The binder covers a stretch of β-strands and adjoining loops on a ubiquitin-like domain-containing protein from Percomorphaceae fish. This surface mixes aliphatic side chains with serines, threonines and lysines, and it extends into a proline-rich loop. The binder, a helical miniprotein of 87 residues, meets it with its first two helices. Every structure and binding outcome described here is computed, and none is measured.

Target sequence: MDITISLLKGEPHILRVHPHDTVGSLKILIQQKLGIACETQKLVFVNGSSTTLNNDSATLESYSLRSGAKLSLLVTPVTPVAPIQVFFQNDKGVNTTYDIKPDETVSHFKSRVEAREGVAVSQQRLLHEGKEMNEGKLSNYKIRANSTIFQTLRLRGG

Starting binder: GEEDEEEEDEEEERALIAIIRELLKQVKALKKNVKGGDGDTEEELENVTLNYKALEVFVKDYESSPKVKKLFKKLQKEYKELMKLAQ

Co-folded model of the target and the binder:
């Protein structure tokens, strides 16, 4: 479906999306196409009433978005949150580093690990201070600068 | 880092004020163009309308801020005057 993104300044943008895409994936697409950081994006669906797309995990169709939907994108000037450096030790004991933002989700981080390390997200078991990280933000697991995230692999069926 | 909740609220309030000021500037400029008889204002009117309606929702989270409240009332007045002129 095609949706229109209207900004405070400039021409509207038409983006092709799928109804099962999430609000979070839409924000990533907007960042990729328009250079607008996801955390600065405030999306409002204007359709007789006005609904803020607050739930990044919700699908676009759950907000009743259809082809021709018009979204207002309000961009907040942000003080940049500097990424923090964390250490990553894979299941073979190899150490690397990642620059992360504290509000980055575990799911997004696992995707970065897949892209870099080649380990499928479904096979990743990530631990910090002995706690497995599956959902939520990295900051929810007390991830800070110079934290070490340990990777193990999920056991195969026996 | 201890409690940064107050600092975050000030940052969002400042950003919201900047957005309201920008839209207010656009509304005032568009009022001048409409009064001057410029015929090609429909796209700008649509954009202003969409952004105003979106901003109206966003402002609700800051109803306790006197600065935001005062500035948004100013924008709202100018927006309503623009809509009258464009009709």
């Amino acid at each position: 479906m095609d949706i229109t993104i209207s900004l405070l300044k400039g021409e509207p943008h038409i983006l092709r999306v799928h109804p099962h895409d999430t609000v979070g994936s839409l924000k990533i697409l907007i960042q990729q196409k328009l250079g607008i950081a996801c955390e600065t994006q405030k999306l409002v669906f204007v359709n007789g009433s006005s609904t803020t797309l607050n739930n990044d995990s919700a699908t676009l169709e759950s907000y009743s978005l259809r082809s021709g939907a018009k979204l207002s994108l309000l961009v907040t000037p942000v003080t940049p949150v500097a990424p923090i450096q964390v250490f990553f030790q894979n299941d073979k004991g190899v150490n690397t580093t990642y620059d992360i933002k504290p509000d980055e989700t575990v799911s997004h981080f696992k995707s970065r690990v897949e892209a870099r390390e080649g380990v499928a997200v479904s096979q990743q078991r990530l631990l910090h201070e002995g706690k497995e990280m599956n959902e939520g933000k990295l900051s929810n697991y007390k991830i800070r600068a110079n934290s070490t995230i340990f990777q193990t692999l999920r056991l195969r069926g026996g | 880092g201890e409690e940064d909740e107050e600092e975050e609220d000030e940052e969002e309030e400042r950003a919201l004020i900047a957005i309201i000021r920008e839209l207010l500037k656009q509304v005032k400029a568009l009022k001048k163009n409409v009064k001057g008889g410029d015929g090609d204002t429909e796209e700008e009117l649509e954009n202003v309308t969409l952004n105003y309606k979106a901003l109206e929702v966003f402002v609700k989270d800051y109803e306790s801020s006197p600065k935001v409240k005062k500035l948004f009332k100013k924008l709202q007045k100018e927006y309503k005057e623009l809509m009258k002129l464009a009709q």

Each round applies one or more swaps to the current lead, which is initially the starting binder.

## Round 1: position 12

Glu12Leu replaces a helix 1 glutamate that grazes target Lys42. Once this variant is adopted, the binder is predicted to bind more tightly, and it becomes the current lead. The leucine only brushes target Thr76, so direct contacts explain little, although a nonpolar side chain may suit the edge of the proline-rich loop.

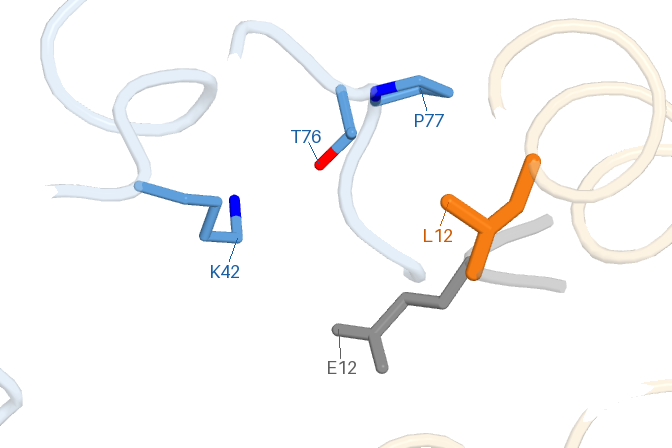
Glu12Leu with target Lys42, Thr76 and Pro77, showing the old side chain in gray, the new one in orange and the target's residues in blue. In every panel, a dashed line is a polar contact in that particular model; some don't hold up in repeat predictions, and the text doesn't count them.

## Round 2: position 19

Ile19Glu changes a helix 1 residue resting on target Leu8. Introduce it and what you get is a steep decline in predicted binding, so the swap is discarded. The glutamate still lies against that leucine, while binder Glu22 loses contact with it. Holding a carboxylate against a hydrophobic side chain probably costs hydration without offering a polar partner in return.

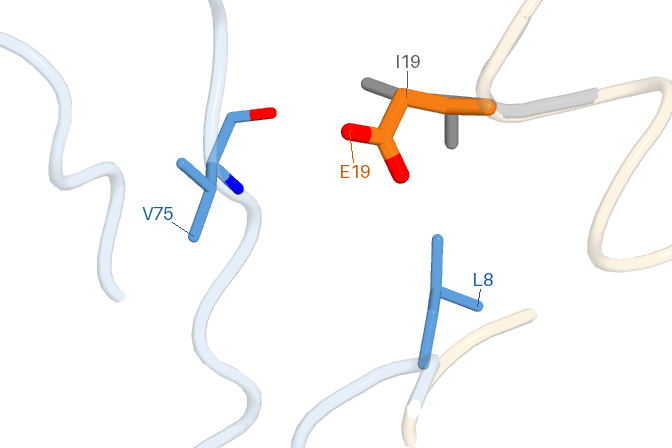
Ile19Glu with target Leu8 and Val75, the old binder overlaid on the new pose.

## Round 3: positions 8, 11 and 50

Glu8Tyr+Glu11Arg+Leu50Val alters two helix 1 glutamates, touching target Pro80 and Pro77 respectively, and a helix 2 leucine on target Val46 and Lys70. After these swaps, the binder is predicted to bind tighter, and all three enter the current lead. Tyr8 lies along the target loop from Pro77 to Pro80 and hydrogen-bonds to Thr79. Arg11 keeps the Pro77 contact, and Val50 adds target Ser72. Aromatic rings pair well with prolines, which makes the tyrosine a plausible contributor, but no swap can be credited alone.

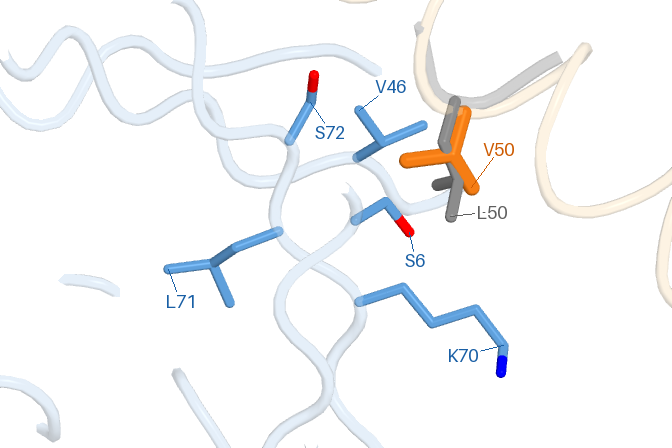
Leu50Val with target Ser6, Val46, Lys70, Leu71 and Ser72.

## Round 4: positions 22, 50 and 61

In Glu22Ser+Val50Phe+Asp61Leu, the outgoing glutamate touches target Leu8 and Lys9, the valine sits on Val46, Lys70 and Ser72, and the aspartate skims Thr52. The resulting binder is predicted to be far looser than the current lead, which stays. Ser22 hardly reaches target Lys9, Leu61 remains peripheral, and Phe50 extends to target Ser6 and Leu71. The pose shifts and binder Tyr8 loses Thr79 and Pro80, perhaps because the phenyl ring is too bulky for its site.

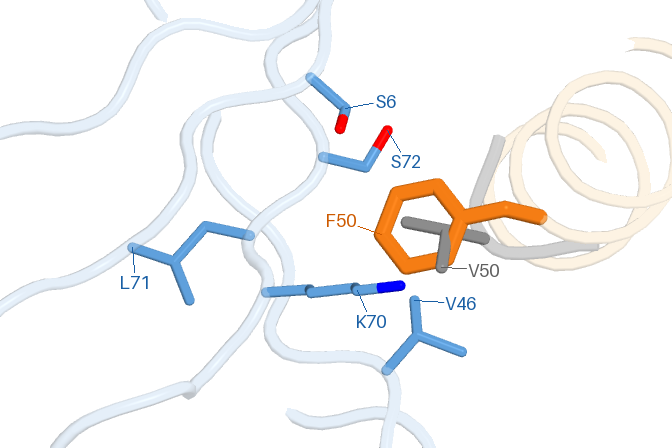
Val50Phe with target Ser6, Val46, Lys70, Leu71 and Ser72.

## Round 5: positions 11, 43 and 51

Arg11Ile+Glu43Phe+Asn51Val replaces the arginine on target Pro77, a helix 2 glutamate near Pro12, and an asparagine hydrogen-bonded to Ser72 and the Leu7 backbone. Relative to the current lead, the set is predicted to be detrimental to binding and is dropped. Ile11 finds no lasting partner, Phe43 rests on target Pro12, and Val51 touches target Leu8. Valine cannot supply the asparagine's hydrogen bonds, a loss that the new nonpolar contacts may fail to repay.

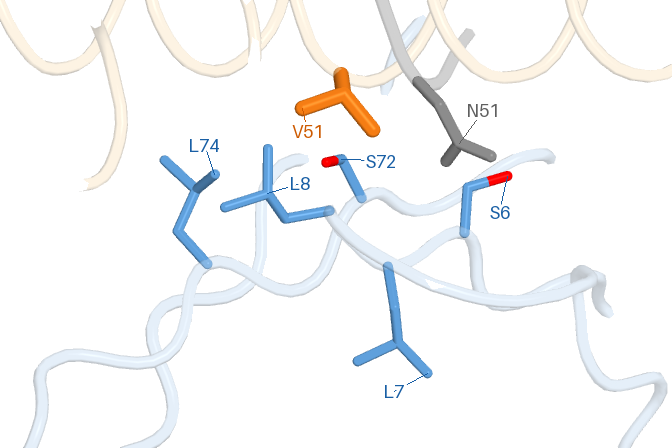
Asn51Val with target Ser6, Leu7, Leu8, Ser72 and Leu74.

## Round 6: position 58

Phe58Leu shrinks a helix 2 residue covering target Lys42, Leu74 and Thr76. With this variant, the binder is expected to bind about as before, and the current lead is retained. Leucine keeps Lys42 and Leu74, suggesting that an aliphatic side chain suffices. Binder Tyr8 also loses its hydrogen bond to Thr79 at no evident cost.

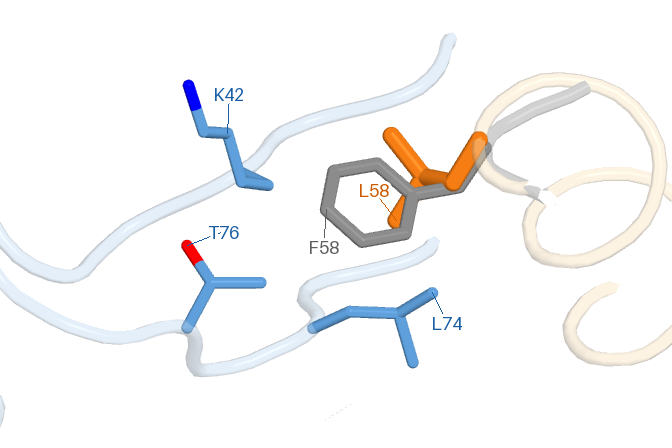
Phe58Leu with target Lys42, Leu74 and Thr76.

## Round 7: positions 23, 43 and 50

Leu23Met+Glu43Lys+Val50Ile changes a helix 1 leucine on target Leu8, the glutamate near Pro12, and the valine on Val46, Lys70 and Ser72. Introduce these and what you get is essentially no shift in predicted binding, so none is kept. Met23 only skims Leu8, Lys43 has no stable contact, and Ile50 preserves the valine's partners. Binder Asn47 gains a hydrogen bond to the target's Leu7 backbone. The site at position 50 seems able to accept an extra carbon.

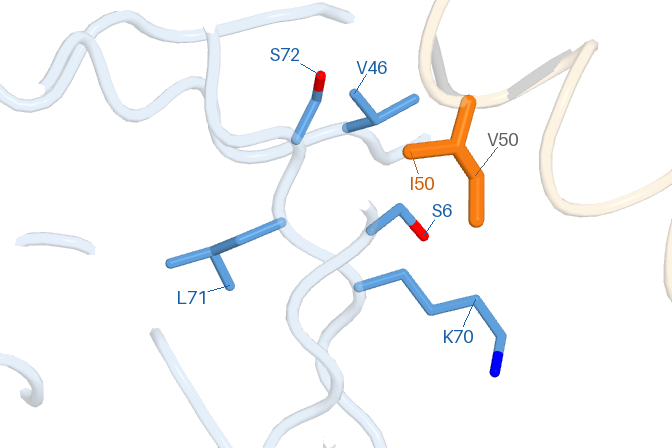
Val50Ile with target Ser6, Val46, Lys70, Leu71 and Ser72.

## Round 8: positions 23 and 50

Leu23Phe+Val50Ile revisits the leucine on target Leu8 and the valine beside target Val46. After this pair, the binder is expected to bind more loosely, and the current lead stands. Both new residues keep the old partners, but binder Tyr8 and Arg11 lose target Pro77. Since Ile50 appeared tolerable in the previous round, suspicion falls on Phe23, whose bulk may disturb the seating of helix 1.

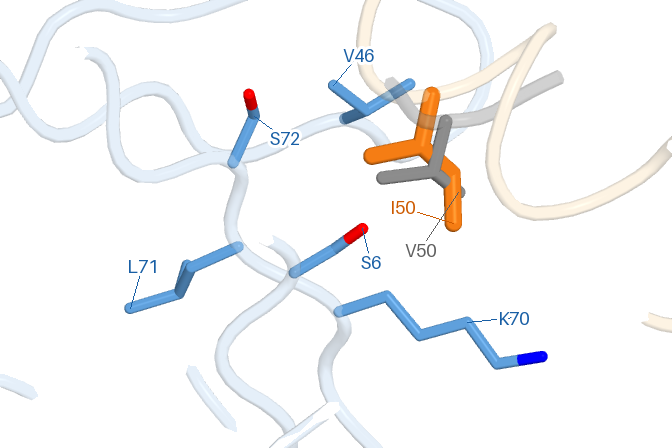
The Val50Ile swap beside target Ser6, Val46, Lys70, Leu71 and Ser72.

## Round 9: positions 11 and 80

Arg11Glu+Lys80Arg reverses the charge beside target Pro77 and alters a helix 3 lysine with no persistent target contact. The resulting binder is computed to be looser than the current lead and is set aside. Glu11 only grazes Pro77 and Thr79, the pose moves, and binder Tyr8 loses much of its hold on the loop. Arg80 stays off the interface, so the change at position 11 is the likelier cause.

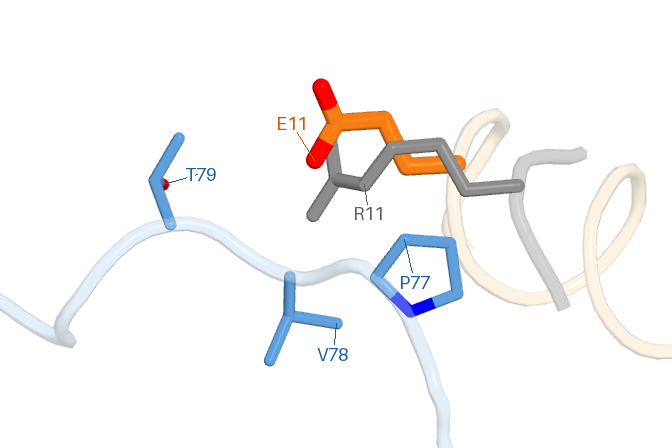
Arg11Glu with target Pro77, Val78 and Thr79.

## Round 10: positions 46 and 47

Glu46Arg+Asn47Ser replaces helix 2 neighbors, one salt-bridged to target Lys70 and the other hydrogen-bonded to target Ser6. The pair is predicted to be very detrimental to binding relative to the current lead, and it is rejected. Arg46 puts a positive charge beside Lys70, Ser47 makes only glancing contact with Ser6 and Leu7, and binder Tyr8 loses Pro77 and Thr79. Repulsion and the missing asparagine hydrogen bond may both contribute.

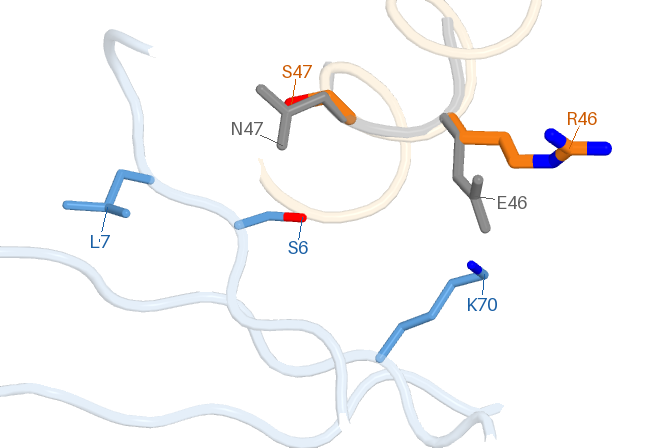
Glu46Arg+Asn47Ser with target Ser6, Leu7 and Lys70, the old binder overlaid on the new pose.

## Round 11: position 43

Glu43Ala trims the glutamate that brushes target Pro12. Once the swap is made, the binder is predicted to bind much as before, leaving the current lead in place. Alanine makes no consistent contact, so this position probably contributes little.

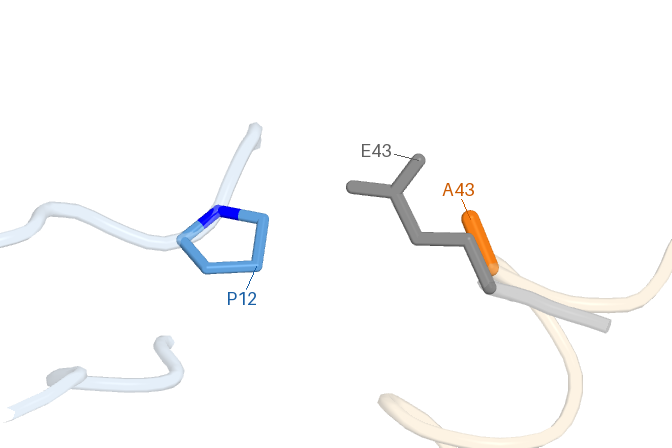
Glu43Ala with target Pro12.

## Round 12: positions 15, 22 and 61

Ala15Met+Glu22Asp+Asp61Glu changes a helix 1 alanine on target Pro77, the glutamate on Leu8 and Lys9, and the aspartate near Thr52. Introduce the set and what you get is a decline in modelled binding, so it goes no further. Met15 adds target Thr76, Asp22 scarcely reaches its former partners, and Glu61 stays marginal. Binder Gln26 also loses its hydrogen bond to the Leu8 backbone. Crowding at position 15 or shorter reach at 22 could be responsible.

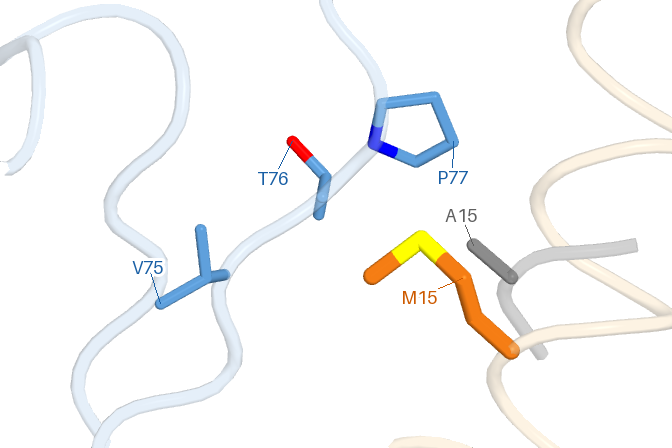
Ala15Met with target Val75, Thr76 and Pro77.

## Round 13: positions 15, 46 and 51

Ala15Leu+Glu46Asp+Asn51Asp replaces the alanine on target Pro77, the glutamate paired with Lys70, and the asparagine bonded to Leu7 and Ser72. After these swaps, the binder is predicted to bind more loosely, and they are dropped. The pose shifts, with Leu15 meeting target Leu74 instead of Pro77. Asp46 keeps the salt bridge, while Asp51 touches target Leu8 and forfeits the hydrogen bonds. Aspartate lacks asparagine's amide donor, which may matter here, as may the leucine's size.

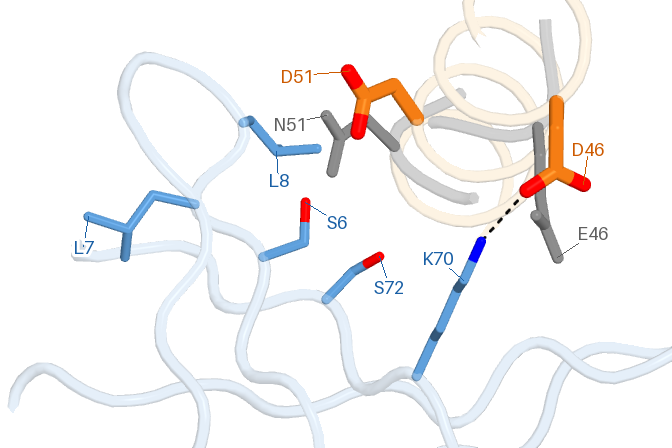
Glu46Asp and Asn51Asp with target Ser6, Leu7, Leu8, Lys70 and Ser72.

## Round 14: positions 8 and 47

Tyr8Met+Asn47Asp removes the ring spanning target Pro77 to Pro80 and the amide bonded to target Ser6. The resulting binder is predicted to be much looser than the current lead and is discarded. Met8 reaches only Pro80, binder Arg11 loses Pro77, and Asp47 merely skirts Ser6, Pro12 and Lys70. Both ends of the interface lose contacts, so either swap could account for the fall.

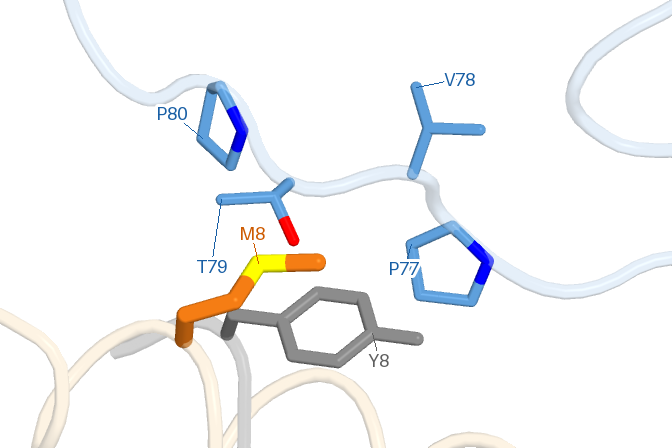
Tyr8Met with target Pro77, Val78, Thr79 and Pro80.

## Round 15: positions 15 and 57

Ala15Thr+Val57His changes the alanine on target Pro77 and a helix 2 valine on target Ser50. The pair is expected to be beneficial for binding, and the variant becomes the current lead. Thr15 keeps Pro77, now joined by binder Leu12. His57 stays against Ser50 and hydrogen-bonds to its backbone and to target Thr52, while the backbone of binder Lys53 also bonds to Ser50. An imidazole plausibly suits this polar strand better than valine does, though neither swap is tested alone.

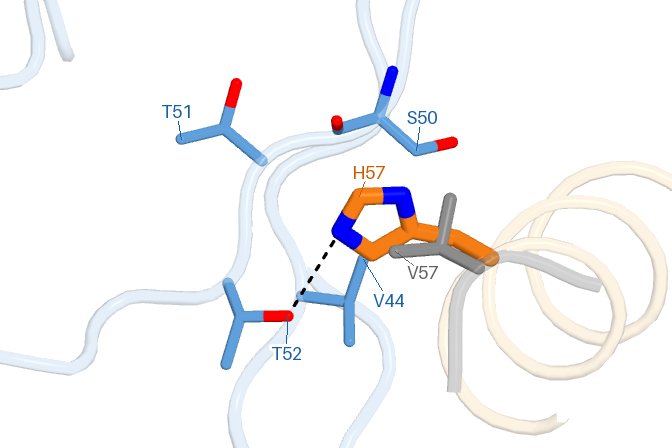
Val57His with target Val44, Ser50, Thr51 and Thr52.

## Round 16: positions 46 and 58

Glu46Tyr+Phe58Ile replaces the salt-bridge partner of target Lys70 and the ring on target Lys42 and Leu74. With this pair, the binder is expected to bind about as before, and the current lead is unchanged. Tyr46 lies against target Thr4 and Lys70, while Ile58 moves to target Val44. The salt bridge therefore seems replaceable, perhaps because new packing compensates.

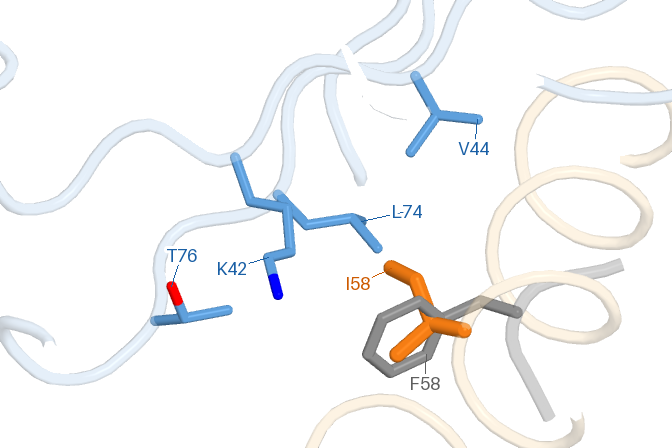
Phe58Ile with target Lys42, Val44, Leu74 and Thr76.

## What the target asks of a binder

The best design comes from round 15 and carries Glu8Tyr+Glu11Arg+Glu12Leu+Ala15Thr+Leu50Val+Val57His. It is predicted to bind far better than the starting binder, with a confidently modelled interface.

Final binder: GEEDEEEYDERLERTLIAIIRELLKQVKALKKNVKGGDGDTEEELENVTVNYKALEHFVKDYESSPKVKKLFKKLQKEYKELMKLAQ

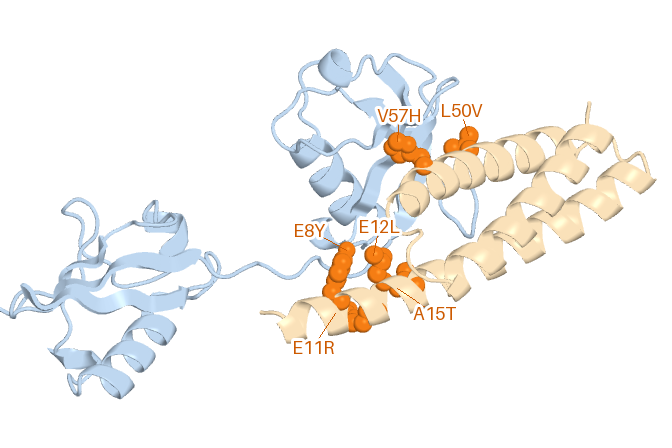
The whole final complex, with the target in pale blue, the binder in pale orange and the side chains that differ from the start as orange spheres.

Along the target's proline-rich loop, the predictions favor binder Tyr8, Arg11, Leu12 and a compact residue such as threonine at 15. The tyrosine's broad packing appears to matter more than its hydrogen bond, which the final model lacks. Around target Leu8, they favor hydrophobic Ile19, a moderately sized residue at 23, and the reach of Glu22.

On helix 2, the predictions favor asparagines at 47 and 51 facing the target's polar groups, valine or isoleucine at 50, histidine at 57 beside target Ser50 and Thr52, and a hydrophobic residue at 58. Position 46 accepts glutamate or apparently tyrosine against target Lys70, and position 43 seems largely free.

The clearest thing to avoid is a carboxylate at binder position 19. Positive charge at 46, phenylalanine at 23 or 50, bulky residues at 15, and loss of Tyr8, Arg11 or either asparagine also accompany weaker predicted binding, although that evidence comes from combined swaps.